# Changing a nanobody against an Rrf2 family regulator

The target is an Rrf2 family transcriptional regulator from Enterobacteriaceae, or possibly one domain of it. The site is a largely helical surface, formed by stretches near both ends of the chain and edged by loops.

Target sequence: MIIASRHEAAFEILCALNSTDITPVSELTIKTGRCNSAIEQVMSPLRRAGLVESLRGPGGGYRMTRPLTQINVSDLINALDTNHVNKRNTGLLAALMPQIQLTPLSDLADRLASAGGAA

Starting nanobody (VHH) sequence: QVQLQESGGGLVQPGGSLRLSCAASGDINSLLYVGWYRQAPGHQRELVAVKKASGTTRYTESVKGRFTISRDNARKMVYLQMNSLKPEDTAVYYCNANKIAKSSPFRPNADYWGQGTQVTVSS

Modelled complex:
């Protein structure tokens, strides 16, 4: 299994960020509905993987290092993977992996935004 | 391209109400969020309210229970109903929409902003 609650949190956080402007953590808590500590726990691996960068001090926060159009699903999964594969439900993901690895996160976000949950 | 134009600001007494309107035009499909920010003189701009494509709404703590964000897709409008206004709510209010930049590596900015509307709550 590759899509866990931390993957959902990371995806939501990346969708709430920008690659040009800093987004404060206080804004992220509002946009995602997650507390500061939950956001910081997800941000640590994203920063180590080079997907986000931080600015300290007053007016600080986070931004993506590149636009969501340039971050693939595999980038997100690899950032959150702890190097030791603890994947108990990998069969479905393994079967889909060739198609999934190159899908930009922006395509997923666009599909969710277009669907709107209106149906 | 999305264009946003706010209206409905003005001068109001404490305890009063205002409804801000934001007319959206252009390609407004695929918006992840619509929202309202505000900026008081000498302060950084802050998020006030957000409405996700899913319909979920969230608010900064100081306005919960007093402000309501809504969206009318047919009329291409975003609203902020502001009740029980306080002097601390005095600011320029900006409409915001976030749209995912599709497939273009040269168009990374997904945020769109209106020009703002002044809300003044007299003490």
């Amino acid at each position: 299994m590759i899509i866990a609650s931390r993957h959902e949190a990371a995806f939501e956080i990346l969708c709430a960020l920008n690659s040009t402007d800093i987004t404060p953590v206080s804004e992220l808590t509002i946009k995602t509905g997650r507390c500061n500590s939950a956001i910081e726990q997800v941000m640590s691996p994203l920063r180590r993987a080079g997907l986000v960068e931080s600015l300290r001090g007053p007016g600080g926060g986070y931004r993506m290092t590149r636009p969501l159009t340039q971050i693939n699903v595999s980038d997100l999964i690899n950032a959150l993977d702890t190097n030791h594969v603890n994947k108990r439900n990998t069969g479905l993901l393994a079967a889909l992996m060739p198609q999934i690895q190159l899908t930009p996160l922006s395509d997923l976000a666009d599909r969710l935004a277009s669907a709107g949950g209106a149906a | 391209q999305v264009q946003l134009q706010e209206s409905g600001g003005g001068l109001v007494q404490p305890g009063g109400s205002l409804r801000l309107s934001c007319a959206a035009s252009g390609d407004i499909n695929s918006l992840l969020y619509v929202g309202w920010y505000r900026q008081a003189p000498g302060h950084q701009r802050e998020l006030v309210a957000v409405k996700k494509a899913s319909g979920t709404t969230r608010y900064t703590e100081s306005v919960k229970g007093r402000f309501t964000i809504s969206r009318d897709n047919a009329r291409k409008m975003v609203y902020l109903q502001m009740n029980s206004l306080k002097p601390e709510d005095t600011a320029v209010y900006y409409c915001n929409a976030n749209k995912i930049a599709k497939s273009s590596p040269f168009r990374p900015n997904a945020d769109y902003w209106g020009q703002g509307t002044q809300v003044t709550v007299s003490s």

All structures and binding outcomes here are computational predictions, and none comes from an assay. Residues are numbered sequentially along each chain, not by an antibody scheme.

In the starting model, the binder's Tyr37 and Leu47 (framework) and Arg58 (CDR2) cover the target from Glu27 to Gly33. The binder's Ser30, Leu32, Ala53, Ile100 and Lys102 meet the target's C-terminal helix, while its Pro108 and Asp111, in CDR3, reach the loops. Each trial modifies the parent sequence, meaning the best design so far.

## Trial 1: L31I/A110E

L31I/A110E is favored by the calculation and becomes the parent sequence. Binder residue 31, in CDR1, only grazes the target's Ala113 as either leucine or isoleucine, and residue 110, in CDR3, has no stable partner before or after. The binder's Asp111 now lies near the target's Asp21, which should if anything be repulsive. The contacts do not explain the gain, and neither change can be credited alone.

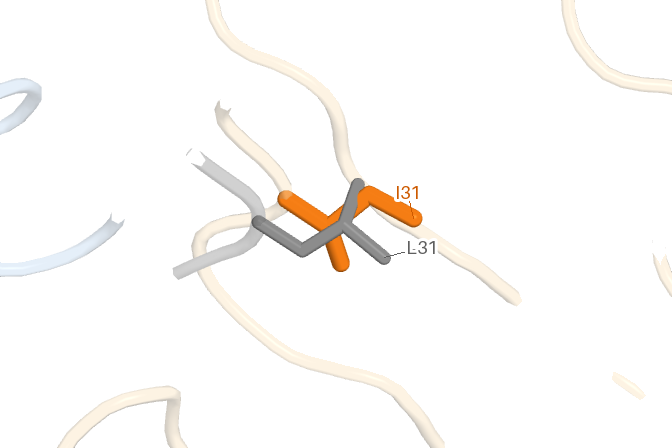
L31I, with the old side chain gray and the new one orange; target residues, blue in close-ups, are too distant to appear here. Each close-up shows one of several predicted models, with close polar atoms joined by dashes; the text counts only contacts that most of the models share.

## Trial 2: Y33N/N109R

With Y33N/N109R the modelled interface deteriorates, and the pair is dropped. The binder's Tyr33 lies against the target's Lys31 and hydrogen bonds to it, whereas the shorter asparagine finds no lasting contact. In CDR3, the backbone of Asn109 hydrogen bonds to the target's Asn18, and this too disappears with arginine. The binder's Glu110 picks up contacts with the target's Asn18 and Ser19, apparently without compensating. Either loss could be responsible.

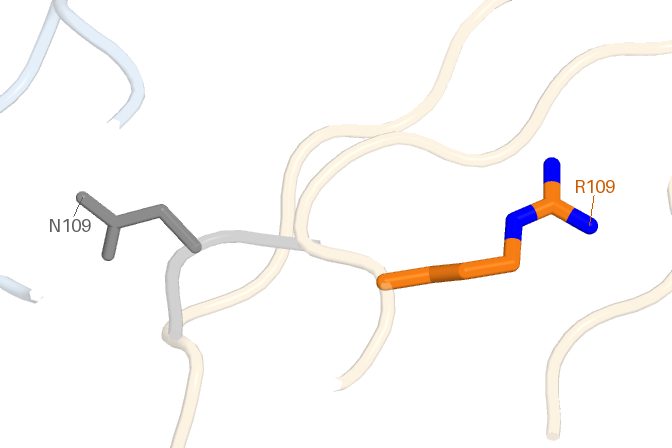
N109R, with the old binder superposed on the new pose and no target residue near enough to draw.

## Trial 3: Y59D/I100M

Y59D/I100M is computed to be unfavorable, so the parent sequence stands. Binder residue 59 only brushes the target's Ile30 in either form. In CDR3, Ile100 rests on Ala109 and Asp110 of the target's C-terminal helix, while methionine lies against Leu68 and Ser106 instead. A compact, branched side chain may sit better on this helix than a flexible one, although the new charge at 59 could also carry the cost.

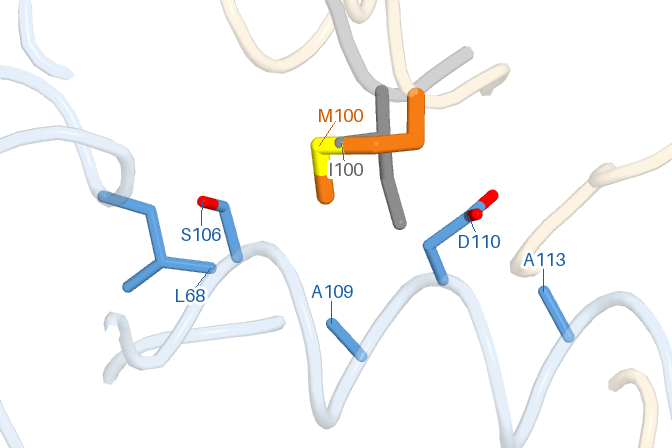
I100M among the target's Leu68, Ser106, Ala109, Asp110 and Ala113.

## Trial 4: P108I

P108I is strongly disfavored by the calculation and is discarded. The binder's Pro108 skims the target's Asn18, Ser19 and Pro67. Isoleucine settles against Pro67, and the binder's Asp111 is no longer close to the target's Asp21, so the contacts alone would suggest a gain. My inference is that proline matters for its restricted backbone, which may hold CDR3 in a shape that fits these loops.

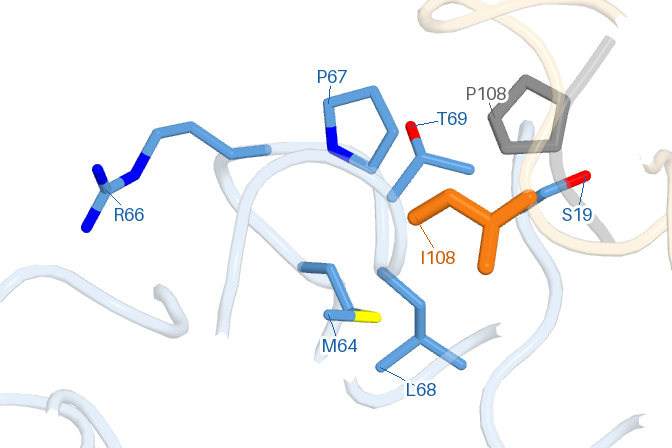
P108I beside the target's Ser19, Met64 and Arg66 through Thr69.

## Trial 5: A53V

A53V makes the modelled interface deteriorate and is not kept. Ala53, in the binder's CDR2, sits against the target's Ala113, and valine extends that contact to Leu112 and Gly116. Alanine and glycine let a partner come very close to a helix backbone, so the branched valine may crowd a spot that a methyl group already fills. Touching more residues need not mean fitting better.

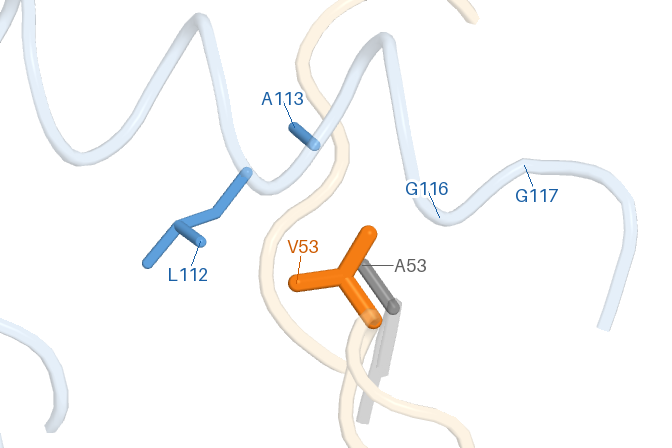
A53V facing the target's Leu112, Ala113, Gly116 and Gly117.

## Trial 6: Y33R

Y33R is computed to be highly unfavorable, and tyrosine stays. The binder gives up both its packing and its hydrogen bond between Tyr33 and the target's Lys31. Arginine does reach the backbone of the target's Cys15, but it also places a positive charge beside Lys31. Repulsion and the loss of the ring probably outweigh the new hydrogen bond.

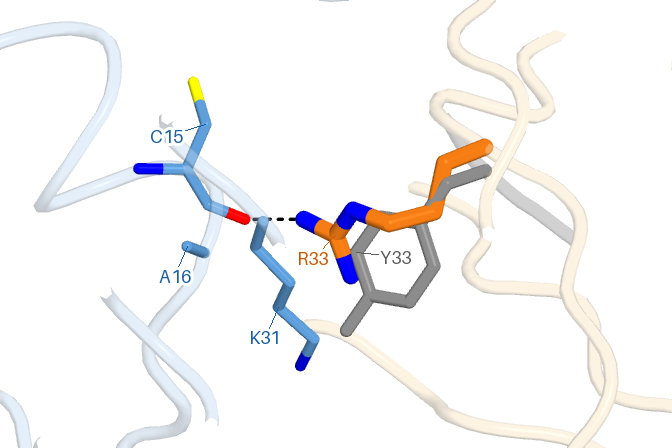
Y33R with the target's Cys15, Ala16 and Lys31.

## Trial 7: Y33E

With Y33E the modelled interface deteriorates sharply, and the change is rejected. The binder's new glutamate keeps contact with the target's Lys31 and replaces tyrosine's hydrogen bond with a salt bridge. Since both charges fare badly here, repulsion cannot be the whole story at this position. Tyrosine probably suits it by offering a broad ring to the lysine's aliphatic stem together with a polar tip, a combination that asparagine, arginine and glutamate all lack.

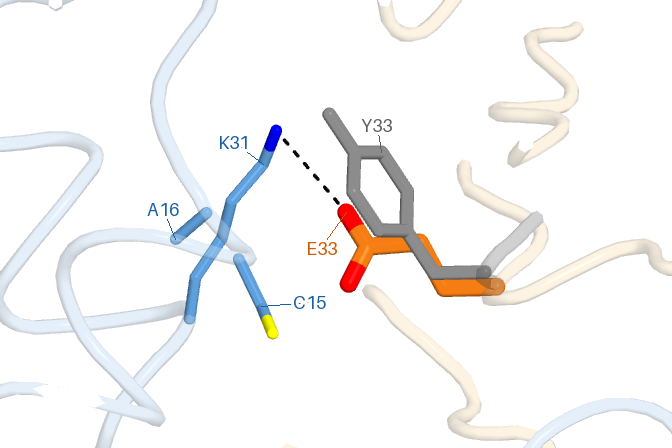
Y33E with the target's Cys15, Ala16 and Lys31.

## Trial 8: R58N

With R58N the modelled interface improves, and the change joins the parent sequence. The binder's Arg58 stretches over the target's Ile30, Thr32 and Gly33 and hydrogen bonds to the backbone of Lys31. Asparagine concentrates on Ile30, packing against it and bonding to its backbone.

Elsewhere, the binder's Val50 now meets Ile30, and its Leu32 and Asn98 gain contacts with the target's Asn18, which loses its hydrogen bond to the binder's Asp111. A short, neutral amide may satisfy the backbone near the helix end while letting the whole nanobody seat better.

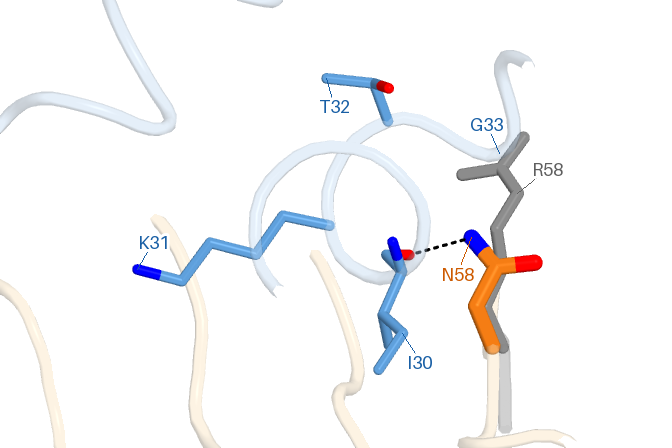
R58N against the target's Ile30, Lys31, Thr32 and Gly33.

## Trial 9: N58K/N98Y

The calculation disfavors N58K/N98Y, so both asparagines remain. The binder's Lys58 still touches the target's Ile30 but lacks the bond to its backbone. In CDR3, Asn98 packs against the target's Asn18 and hydrogen bonds to its side chain and backbone, whereas tyrosine bonds to the backbone of Cys15 and Leu17.

Neighboring contacts shift as well: despite some gains, the binder loses Tyr33's bond to Lys31, Val50's contact with Ile30 and Leu32's with Asn18. The larger side chains may unseat the binder, though their effects cannot be separated.

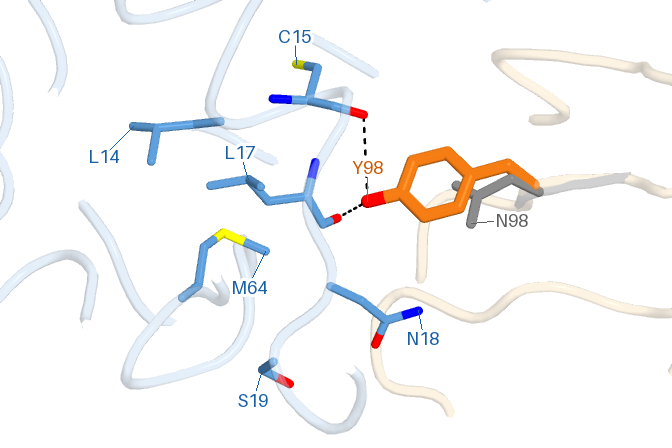
N98Y among the target's Leu14, Cys15, Leu17, Asn18, Ser19 and Met64.

## Trial 10: I31G

I31G is computed to be strongly unfavorable and is set aside. Binder residue 31 has only a glancing contact with the target's Ala113 either way, but its CDR1 neighbors rearrange. Ser30 and Tyr33 lose their hydrogen bonds to the target's Asp110 and Lys31, Leu32 trades the target's Asn18 for Ala113, and Tyr33 picks up Ala16. Glycine removes bulk and frees the backbone, so the side chain at 31 probably braces the loop.

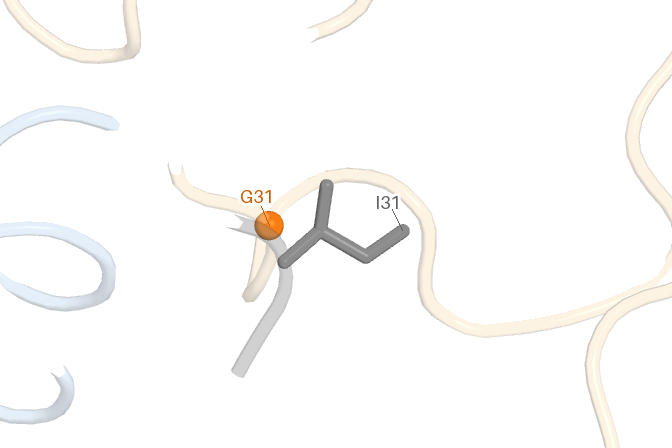
I31G, with no target residue close enough to draw.

## Trial 11: S54D/S103D

S54D/S103D is computed to be about neutral, and the parent sequence is retained. Neither binder position, in CDR2 and CDR3 respectively, holds a contact with the target as serine or aspartate. The added charges presumably face solvent.

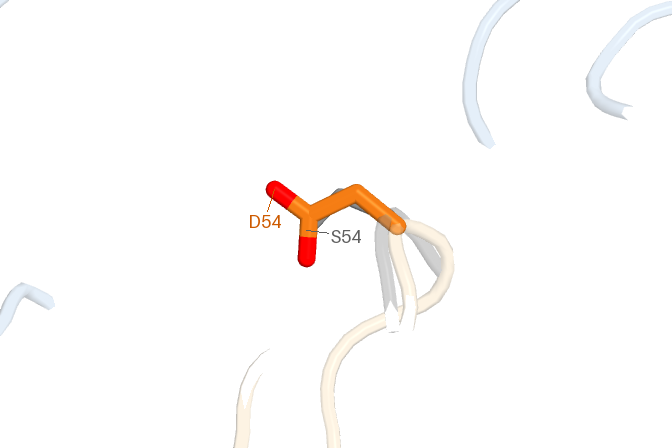
S54D, from the paired change, with no target residue in range.

## Trial 12: S54D

S54D alone is neither favored nor disfavored, and is not adopted. Binder residue 54 still has no stable partner, and the binder's Asn109 loses its packing against the target's Asn18 at no evident cost. This argues against two sizable effects having cancelled in the previous trial.

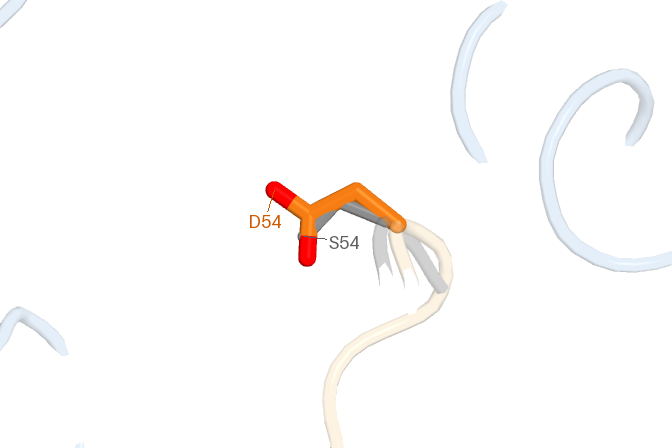
S54D alone, with no target residue near enough to show.

## Trial 13: I28T

I28T leaves the modelled interface about as good as before and is not carried forward. Residue 28, in the binder's CDR1, has no persistent target contact in either form, and the contact between binder Asn109 and target Asn18 again lapses. Threonine keeps isoleucine's branched shape, which may help the loop tolerate it.

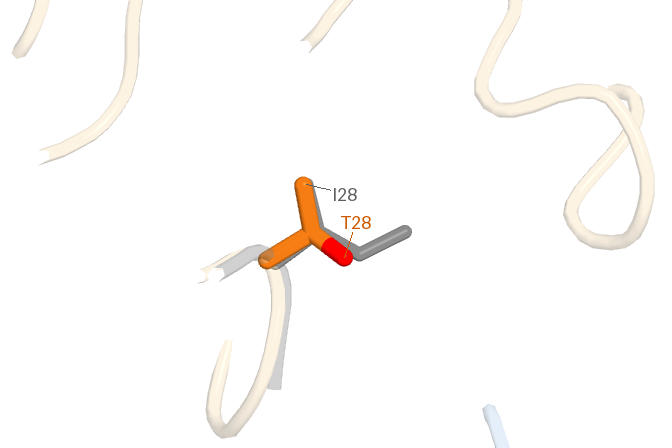
I28T, with no target residue within drawing distance.

## Trial 14: I28T/T56I

For I28T/T56I the calculation shows no real preference, so the parent sequence stays. Neither binder position engages the target, and the added hydrophobic surface at 56 finds nothing there to cover. The target's Asn18 exchanges packing with the binder's Asn109 for packing with Glu110, seemingly an even trade.

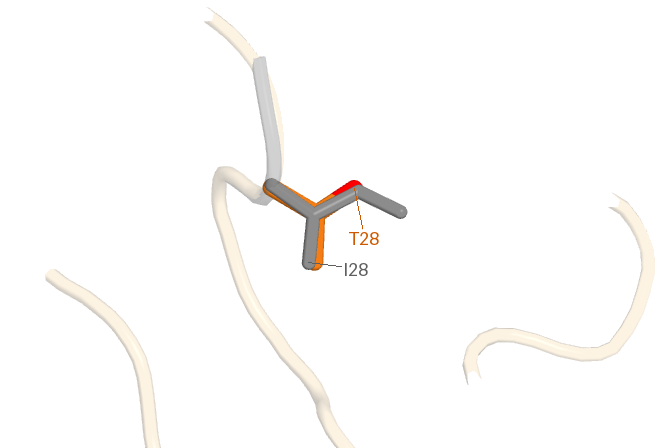
I28T, from the pair with T56I, with no target residue close enough to appear.

## Trial 15: F106W

F106W makes little computed difference and is not retained. Phe106, in the binder's CDR3, just brushes the target's Gln70, and tryptophan makes no consistent contact, so the larger ring appears to have no pocket to fill. Packing between binder Asn109 and target Asn18 is lost here too.

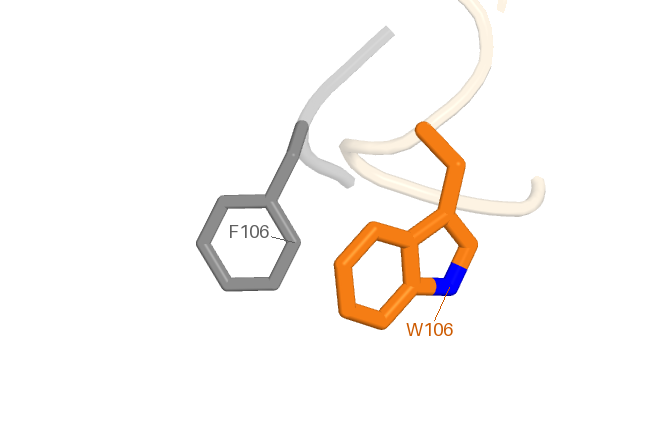
F106W, with the old binder overlaid on the new pose and no target residue in range.

## Trial 16: I28T/S54D

I28T/S54D comes out about level with the parent sequence in the calculation and is not adopted. Both binder positions remain without stable target contacts, and the binder's Glu110 again replaces Asn109 against the target's Asn18. Two individually neutral changes stay neutral together.

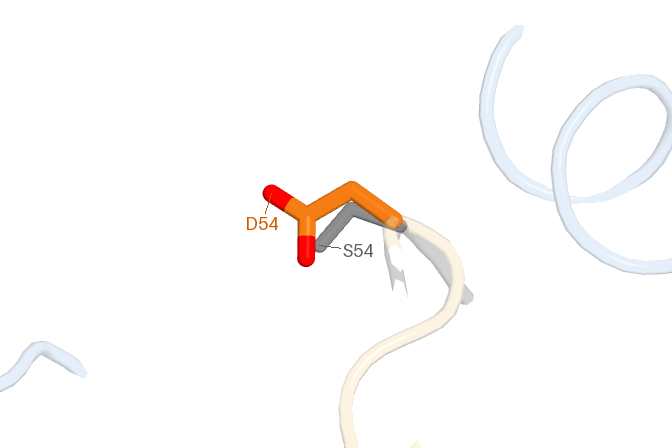
S54D, from the pair with I28T, with no target residue near enough to draw.

## The final design

The best design is the one from trial 8, carrying L31I/R58N/A110E. The calculation strongly favors it over the start, and its interface is predicted with confidence.

Final sequence: QVQLQESGGGLVQPGGSLRLSCAASGDINSILYVGWYRQAPGHQRELVAVKKASGTTNYTESVKGRFTISRDNARKMVYLQMNSLKPEDTAVYYCNANKIAKSSPFRPNEDYWGQGTQVTVSS

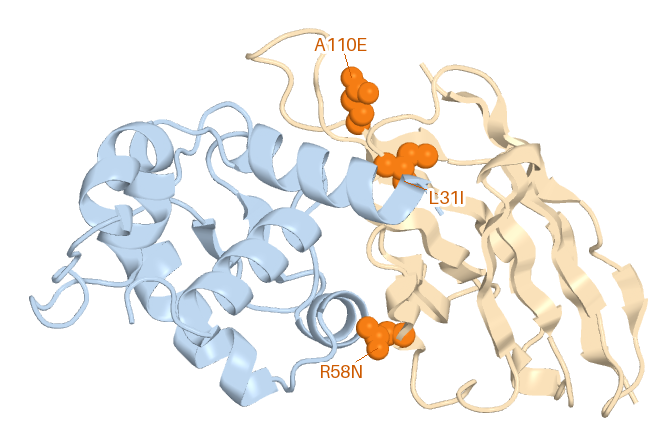
The whole final complex, with the target pale blue, the binder pale orange and the side chains changed by L31I/R58N/A110E as orange spheres.

## What this target wants from a binder

Around the target's Glu27, Ile30 and Lys31, the predictions favor aromatic and aliphatic packing with well-placed hydrogen bonds. On the binder, that means tyrosine at 33 and a short, neutral asparagine at 58, supported by the untested Tyr37, Leu47 and Val50.

Along the target's C-terminal helix, they favor a small residue at binder position 53 and, less certainly, isoleucine at 100. In the model, the binder's Leu32 also packs here, while its Ser30 and Lys102 give the target's Asp110 a hydrogen bond and a salt bridge. At the target's Asn18 and Ser19, the modelled contacts are largely polar, from the binder's Asn98, Asn109, Asp111 and Lys99 backbone.

The predictions also favor keeping the binder's Ile31 and Pro108, which hardly meet the target but probably shape their loops. The changes to avoid are glycine at 31, isoleucine at 108, either charge at 33 and added bulk at 53. Those tried at binder positions 28, 54, 56, 103 and 106 are tolerated but bring no predicted gain in binding.